# Mutating a nanobody against a Serratia bacteriophage protein

The surface this nanobody covers is a largely hydrophobic stretch of beta strands, bordered by loops, a helix and the chain's N-terminus. It belongs to the target, a bacteriophage protein from Serratia, or possibly one domain of it.

Target sequence: MIISEIPLTPNNQRFRISLGGKVVNMCIQWRGVAGWTLDLTDEAGGAMAYGLPLVPGRDLLGQFRHLGINGMLVVASDVTAEEYPTKDNLGIGSHLYFVEV

Starting binder: EVQLVESGGGLVQPGGSLRLSCAASGYTVSGLITGWYRQAPGKGREFVAAIFRSGLTIYADSVKGRFTISRDNSKNTVYLQMNSLRAEDTAVYYCAAQRPGRPNKEYWGQGTQVTVSS

Structure prediction before any mutation:
Amino acid sequence: MIISEIPLTPNNQRFRISLGGKVVNMCIQWRGVAGWTLDLTDEAGGAMAYGLPLVPGRDLLGQFRHLGINGMLVVASDVTAEEYPTKDNLGIGSHLYFVEV
Amino acid sequence: EVQLVESGGGLVQPGGSLRLSCAASGYTVSGLITGWYRQAPGKGREFVAAIFRSGLTIYADSVKGRFTISRDNSKNTVYLQMNSLRAEDTAVYYCAAQRPGRPNKEYWGQGTQVTVSS
């Protein structure tokens, strides 16, 4: 298995993480009306994906199979399948998961 | 503590359908993240589908549009409806569940064989 939660807080944050054996830098930012967004850069700071909105129910990496990340990034709330993360509930009532494939 | 029992596997022709069942005991299935995984001979175990506590479902690209994961809380059971089966779907299918939290606990069934052959 499995499905791992990436522990987030309801704050702008930047950290290094291994996703399916590939080490990346992840940046999570609140963008106001656009909601929470995700940027990924490689270990050297090279761009992989920018401005991915945290849309529930979709593999955020679905358009990015070429990046060599063997897994999916999925946003899910504790309550409903359709709820977007709010400014205050990220990592509390809404979660980012990595699903190894 | 949590026990998972798969059933519904078998032999089916290409284009056919099967429904797998994963009966959970020892915990309410609505509190689990439950998934289906499969392993073909000589290959690693690969993700097929999952259902989250909220009811959100996700699928591997190779099965999207053909397989449907669902949950019946009254029977404490998760299902995998498999349609339009292909030879490459031949595998042992495993049900797995996670109790989110600390520590994060994972549980596996024994597996059920699905064989797609003419």
């Amino acid at each position: 298995m499995i499905i791992s939660e990436i522990p987030l807080t309801p704050n702008n944050q930047r950290f290094r993480i291994s996703l399916g054996g590939k080490v990346v830098n992840m940046c999570i930012q609140w963008r106001g009306v656009a909601g929470w967004t995700l940027d990924l850069t490689d270990e050297a700071g090279g761009a992989m994906a920018y401005g991915l909105p945290l849309v529930p129910g979709r593999d955020l990496l679905g358009q990015f199979r070429h990046l060599g990340i063997n897994g999916m990034l999925v946003v899910a709330s504790d309550v409903t399948a359709e709820e977007y993360p709010t400014k205050d509930n990220l990592g509390i009532g809404s979660h980012l998961y990595f699903v190894e494939v | 503590e949590v026990q998972l029992v798969e059933s519904g596997g078998g032999l089916v022709q290409p284009g056919g359908s099967l429904r797998l069942s994963c009966a959970a005991s020892g915990y309410t299935v609505s509190g689990l993240i439950t998934g289906w995984y499969r392993q073909a001979p000589g290959k690693g175990r690969e993700f097929v589908a999952a259902i989250f506590r909220s009811g959100l479902t996700i699928y591997a690209d190779s099965v999207k549009g053909r397989f449907t994961i669902s949950r019946d809380n009254s029977k404490n059971t998760v299902y995998l409806q498999m349609n339009s089966l292909r030879a490459e779907d031949t595998a042992v299918y495993y049900c797995a569940a996670q109790r989110p939290g600390r520590p994060n606990k994972e549980y596996w069934g024994q597996g059920t064989q699905v064989t797609v052959s003419s």

All structures and binding outcomes here are computer predictions, not measurements. Residues are numbered sequentially along each chain, without an antibody numbering scheme. Each variant mutates the working design, meaning the best binder so far, and is compared with it.

## 1. Position 100

Would P to N at position 100 change how the binder holds the target?

Prediction: No, binding is essentially the same. Neither side chain at this CDR3 position makes steady target contact, which probably explains the tolerance. The working design keeps proline.

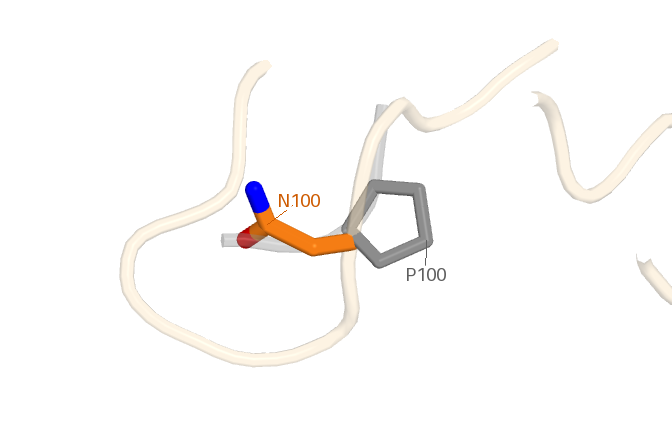
P to N at position 100, with the old side chain gray and the new one orange; target residues, blue elsewhere, are too distant to draw. In every panel, a dashed line is a polar contact in that particular model; some don't hold up in repeat predictions, and the text doesn't count them.

## 2. Positions 58 and 99

Are I to L at position 58 and R to E at position 99 bad news for binding?

Prediction: Yes, binding weakens. In CDR2, leucine keeps isoleucine's contacts with target V74 and V99 and adds M72, while binder F52 loses target V74. CDR3 position 99 reverses charge but has no steady contact either way. This variant alone cannot separate the mutations, and neither is kept.

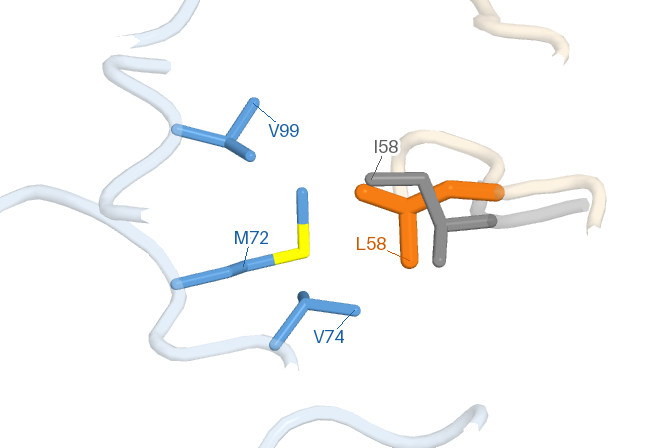
I to L at position 58, beside target M72, V74 and V99.

## 3. Positions 53 and 106

Can I order R to S at position 53 with E to W at position 106 without losing binding?

Prediction: No, binding likely drops. Serine gives up the salt bridge from CDR2 to target D78. In CDR3, glutamate only grazes target M1 and I2, whereas tryptophan lies against I3, which binder Q98 stops packing against. Either mutation could be responsible, and both are discarded.

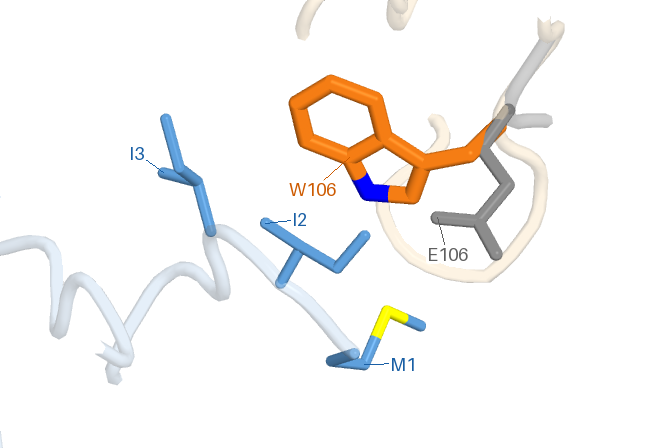
E to W at position 106, beside target M1, I2 and I3.

## 4. Position 56

Would L to F at position 56 alter binding?

Prediction: Yes, the binder holds more weakly. This CDR2 leucine nestles against target G57, A76 and A81, and phenylalanine trades A76 for V74. The ring may be too bulky for the spot, so leucine stays.

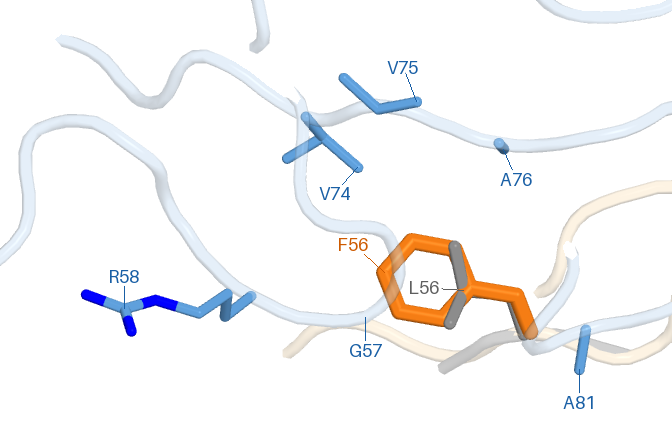
L to F at position 56, near target G57, V74, A76 and A81.

## 5. Position 106

Is E to P at position 106 bad news for binding?

Prediction: No, it is neither good nor bad. Proline rests on target I2, which glutamate only brushes, while binder F52 loses target I3. The changes may offset each other, and glutamate stays.

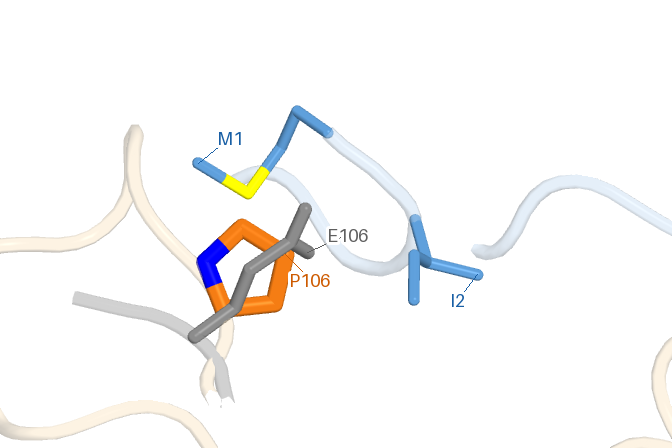
E to P at position 106, beside target M1 and I2.

## 6. Position 54

Can I order S to L at position 54 without risking binding?

Prediction: No, binding likely falls. This CDR2 serine touches target T80. Leucine spreads across D78, V79 and T80, but binder F52 loses target I3. A large greasy side chain may crowd this partly polar loop, and serine is retained.

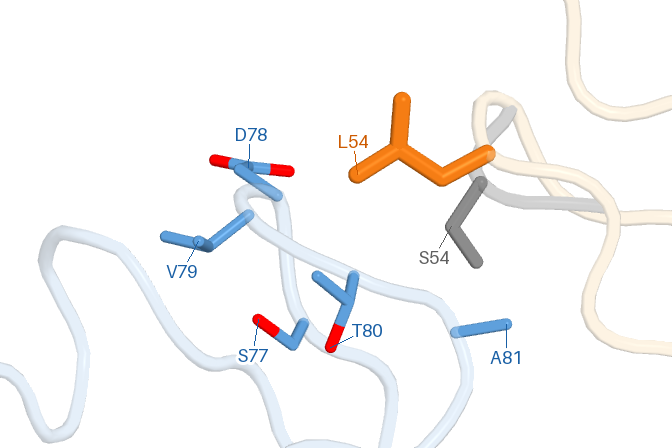
S to L at position 54, against the target loop around D78, V79 and T80.

## 7. Position 106

Would E to L at position 106 make a difference to binding?

Prediction: Yes, binding is weaker. Leucine turns a glancing contact into packing against target I2, but binder Q98 loses its packing against target I3. Proline reaches I2 without a penalty, so disturbing Q98 may be the cost here. Glutamate remains.

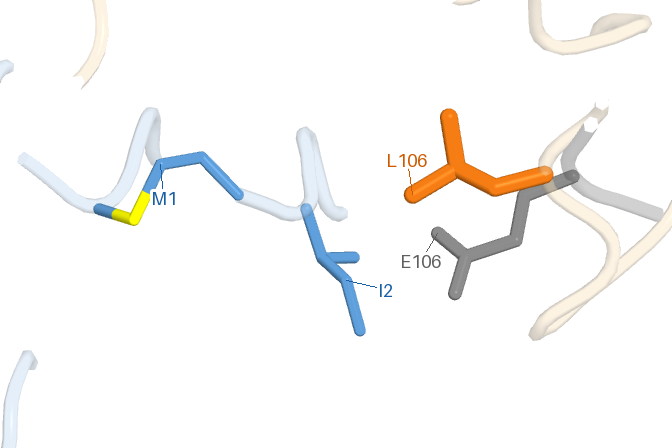
L in place of E at position 106, beside target M1 and I2.

## 8. Position 58

Is I to L at position 58, on its own, bad news?

Prediction: No, binding is about level. Leucine again adds target M72 to V74 and V99, while binder F52 loses target I3 and V74. Isoleucine stays. This result points to R to E at position 99 as the liability in variant 2, alone or in combination, although contacts do not explain why.

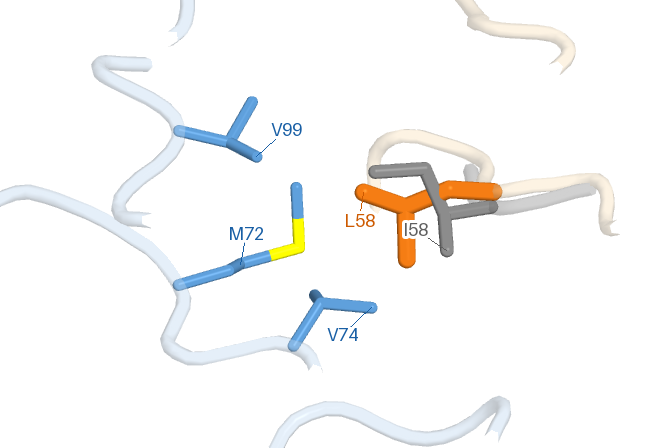
I to L at position 58 alone, beside target M72, V74 and V99.

## 9. Position 58

Can I order I to N at position 58 and expect binding to hold?

Prediction: No, binding likely declines. Asparagine leaves target V74 and V99 and touches only M72. Binder S54 gains a hydrogen bond to the target's S77 backbone, and binder L56 reaches target P56, without making up the loss. A polar amide seems a poor cover for the valines, so isoleucine stays.

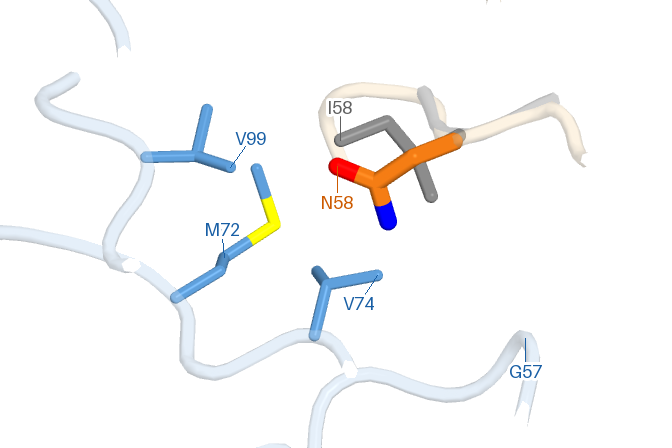
I to N at position 58, near target G57, M72, V74 and V99.

## 10. Positions 103 and 104

Would P to L at position 103 with N to S at position 104 change binding?

Prediction: Yes, the binder holds more strongly. Proline has no steady contact, whereas leucine extends CDR3 onto target S4, E5 and Y97. Position 104 shifts from brushing target I3 to brushing M1. Binder E106 now packs against target M1 and hydrogen-bonds to its backbone, though binder F52 loses target I3.

The leucine's new packing is a plausible cause, but neither mutation is tried alone. Both enter the working design.

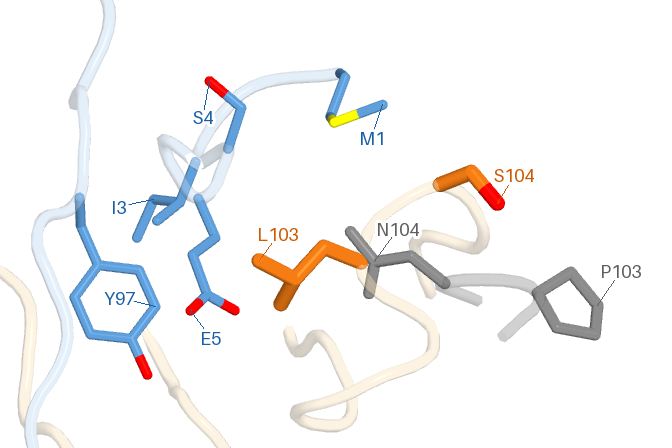
P to L at position 103 and N to S at position 104, with the old binder overlaid on the new pose, near target M1, I3, S4, E5 and Y97.

## 11. Position 52

Is F to L at position 52 bad news for binding?

Prediction: Yes, binding weakens greatly. The CDR2 phenylalanine spans target V74, A76 and Y97, while leucine reaches only Y97. Binder I58 also loses target V99, and binder L103 loses target E5 and Y97. The broad ring appears to seat the wider interface, and it stays.

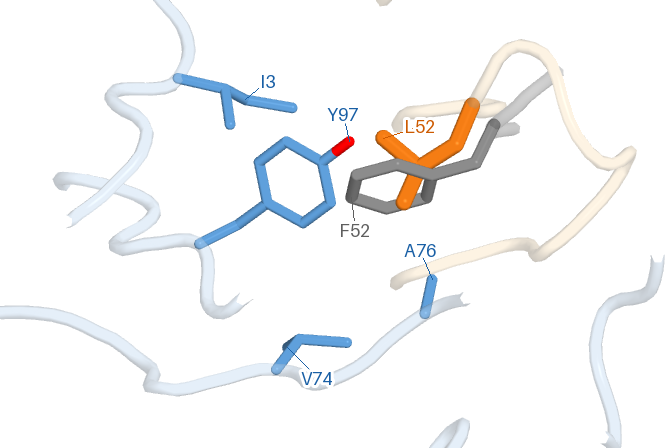
F to L at position 52, among target I3, V74, A76 and Y97.

## 12. Position 58

Can I safely order I to H at position 58?

Prediction: No, binding likely drops sharply. Isoleucine covers target V74 and V99, but with histidine the binder has no reliable modelled placement, so new contacts cannot be read. A polar ring plausibly suits this hydrophobic patch badly. Isoleucine remains.

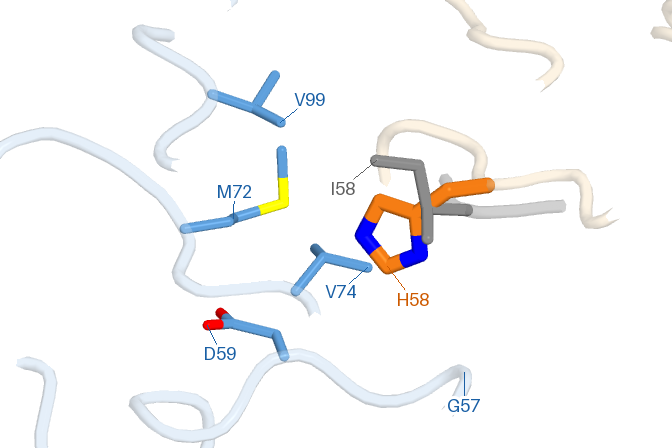
I to H at position 58, near target D59, M72, V74 and V99.

## 13. Positions 54 and 58

Would S to N at position 54 with I to G at position 58 affect binding?

Prediction: Yes, binding is far weaker. The original residues touch target T80, V74 and V99, while the variant's position on the target is uncertain. Glycine removes a hydrophobic side chain and asparagine adds bulk beside the target loop, but their effects cannot be separated. Neither is kept.

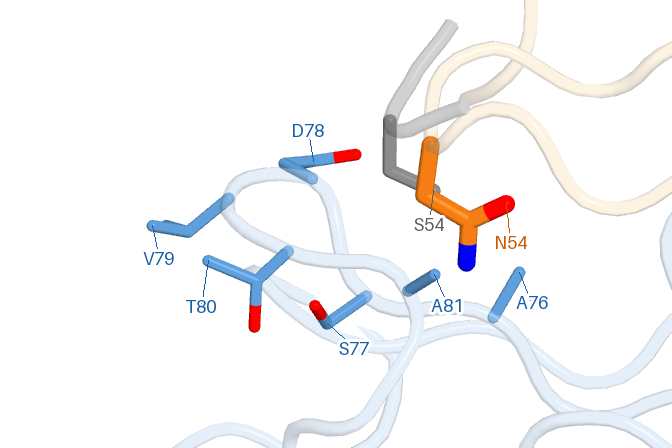
S to N at position 54, near target residues A76 through A81.

## 14. Position 103

Is L to F at position 103 bad news for binding?

Prediction: Yes, binding suffers. Phenylalanine makes no steady contact where leucine meets target S4, E5 and Y97, although binder F52 regains target I3. The rigid ring apparently cannot settle in leucine's place, so leucine stays.

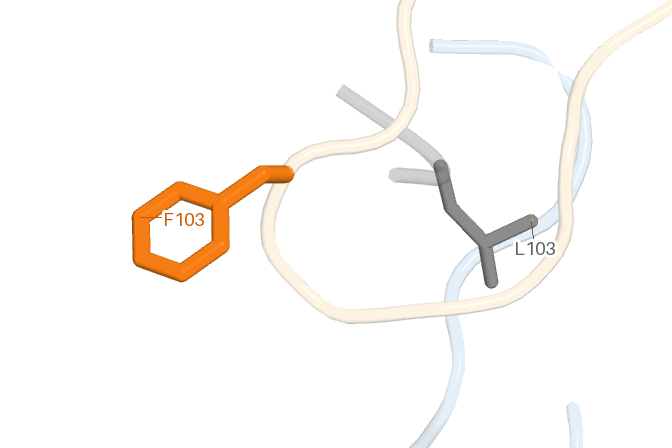
L to F at position 103, with the old binder overlaid on the new pose and no target residue near enough to draw.

## 15. Position 104

Can I order S to I at position 104 without losing binding?

Prediction: No, binding likely drops. Isoleucine packs against target M1, which serine only skims. That added contact does not explain the decline, and serine is retained.

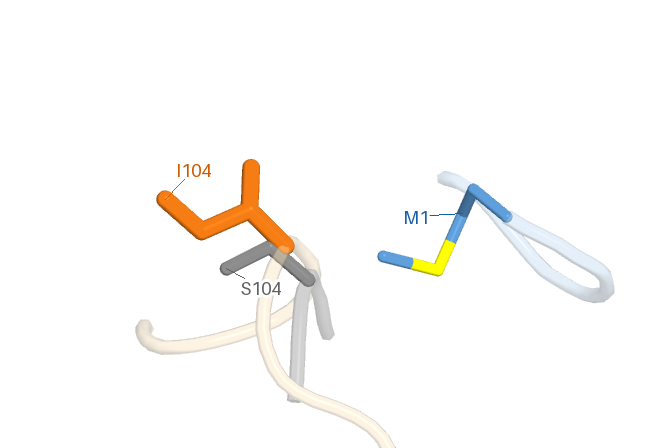
S to I at position 104, beside target M1.

## 16. Position 56

Would L to W at position 56 change the binder's hold?

Prediction: Yes, it is much weaker. Tryptophan keeps target G57 and A81 but exchanges A76 for R58 and V74. Binder I33 gains target I3, yet binder L103 loses target E5 and Y97, and binder E106 loses a hydrogen bond to the target's I2 backbone. The bulk probably shifts the whole binder. Leucine stays.

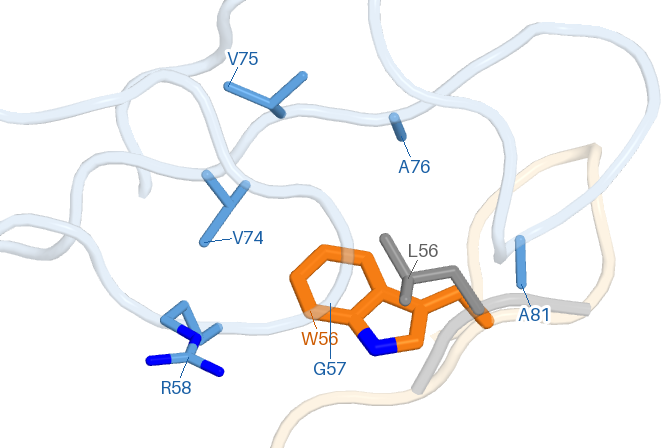
L to W at position 56, near target G57, R58, V74, A76 and A81.

## 17. Positions 33 and 106

Are I to V at position 33 and E to V at position 106 bad news?

Prediction: Yes, binding falls steeply. CDR1 position 33 moves from target Y97 to I3. At position 106, valine only grazes target M1 and I2, losing glutamate's packing and hydrogen bonds to their backbone. Binder F52 trades target A76 for I3, and binder R102 reaches target P7, while binder L103 loses target S4 and E5. Either mutation could drive this rearrangement, and both are dropped.

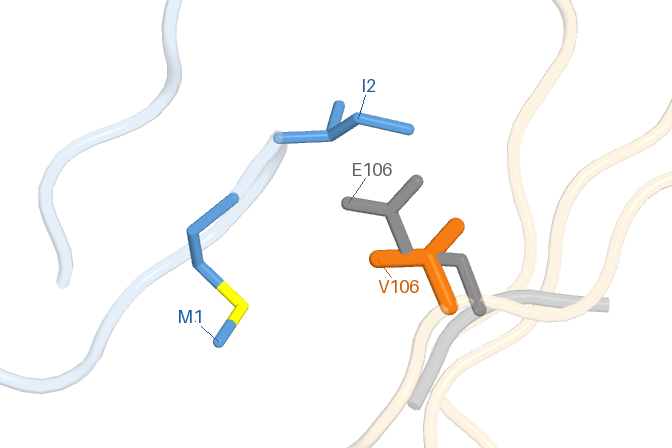
E to V at position 106, beside target M1 and I2.

## 18. Position 56

Can I order L to V at position 56 without risking binding?

Prediction: Yes, binding should improve. Valine keeps leucine's contacts with target G57, A76 and A81. Binder S54 gains a backbone hydrogen bond with target A81, and binder I58 exchanges target V99 for R58 and D59. The smaller side chain may let CDR2 sit closer, consistent with the aromatic results here. Valine joins the working design.

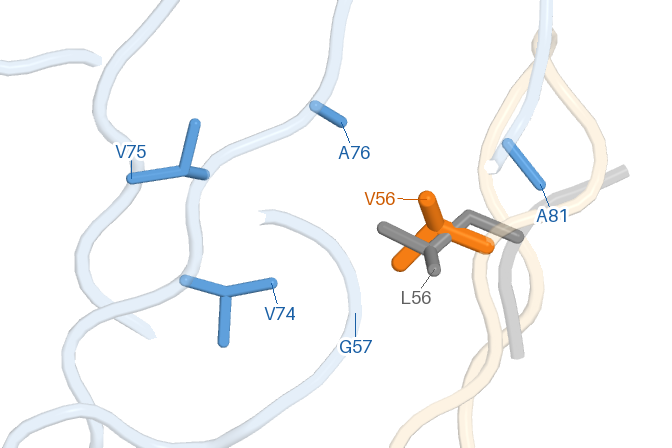
L to V at position 56, near target G57, A76 and A81.

## 19. Position 54

Would S to G at position 54 alter binding?

Prediction: Yes, binding is stronger. Serine touches target T80 and hydrogen-bonds to the backbones of S77 and A81. Glycine gives up T80 and bonds to both S77 and A81 through its own backbone. Its flexibility and lack of a side chain probably ease this close approach. Glycine is kept.

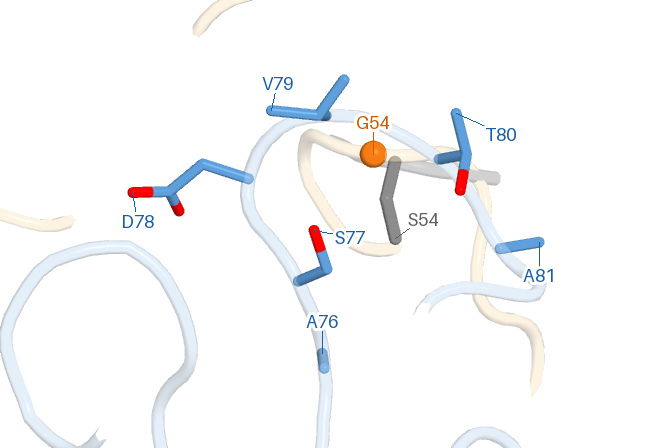
S to G at position 54, beside target S77, T80 and A81.

## The resulting design

Variant 19 is the best overall, carrying G54, V56, L103 and S104. It is predicted to bind far better than the starting binder, with a confidently modelled interface.

Final binder: EVQLVESGGGLVQPGGSLRLSCAASGYTVSGLITGWYRQAPGKGREFVAAIFRGGVTIYADSVKGRFTISRDNSKNTVYLQMNSLRAEDTAVYYCAAQRPGRLSKEYWGQGTQVTVSS

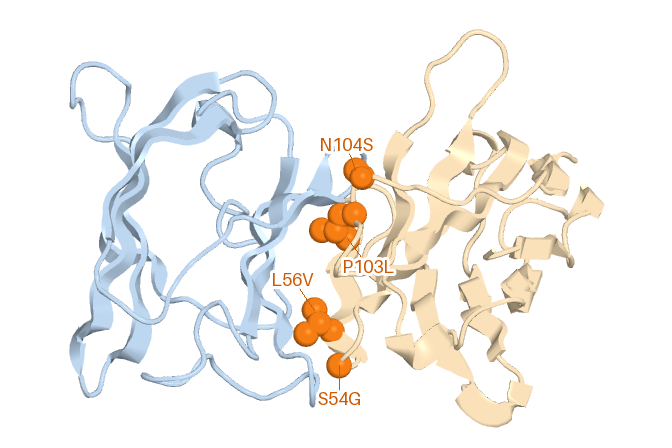
The whole final complex, with the target pale blue, the binder pale orange and side chains that differ from the start as orange spheres.

## What this target wants

The predictions favor hydrophobic cover for the target's strands: aromatic F52 over target V74, A76 and Y97, and isoleucine or leucine at position 58 over target M72 and V74. Binder I33 also meets target Y97, and framework F47, never varied, covers target M72, V99 and V101.

Beside the target loop around T80, they favor small residues, with glycine at position 54 and valine at 56. At the target's N-terminal end, they favor leucine at 103 paired with serine at 104, while binder Q98 and E106 hydrogen-bond to the target backbone. Salt bridges join binder R53 to target D78 and binder D61 to target R65, though neither is tested alone.

The predictions argue against leucine at binder positions 52, 54 or 106, aromatic rings at 56 or 103, polar residues at 58, isoleucine at 104 and probably glutamate at 99. They favor side chains that fit without displacing their neighbors over ones that merely add contact.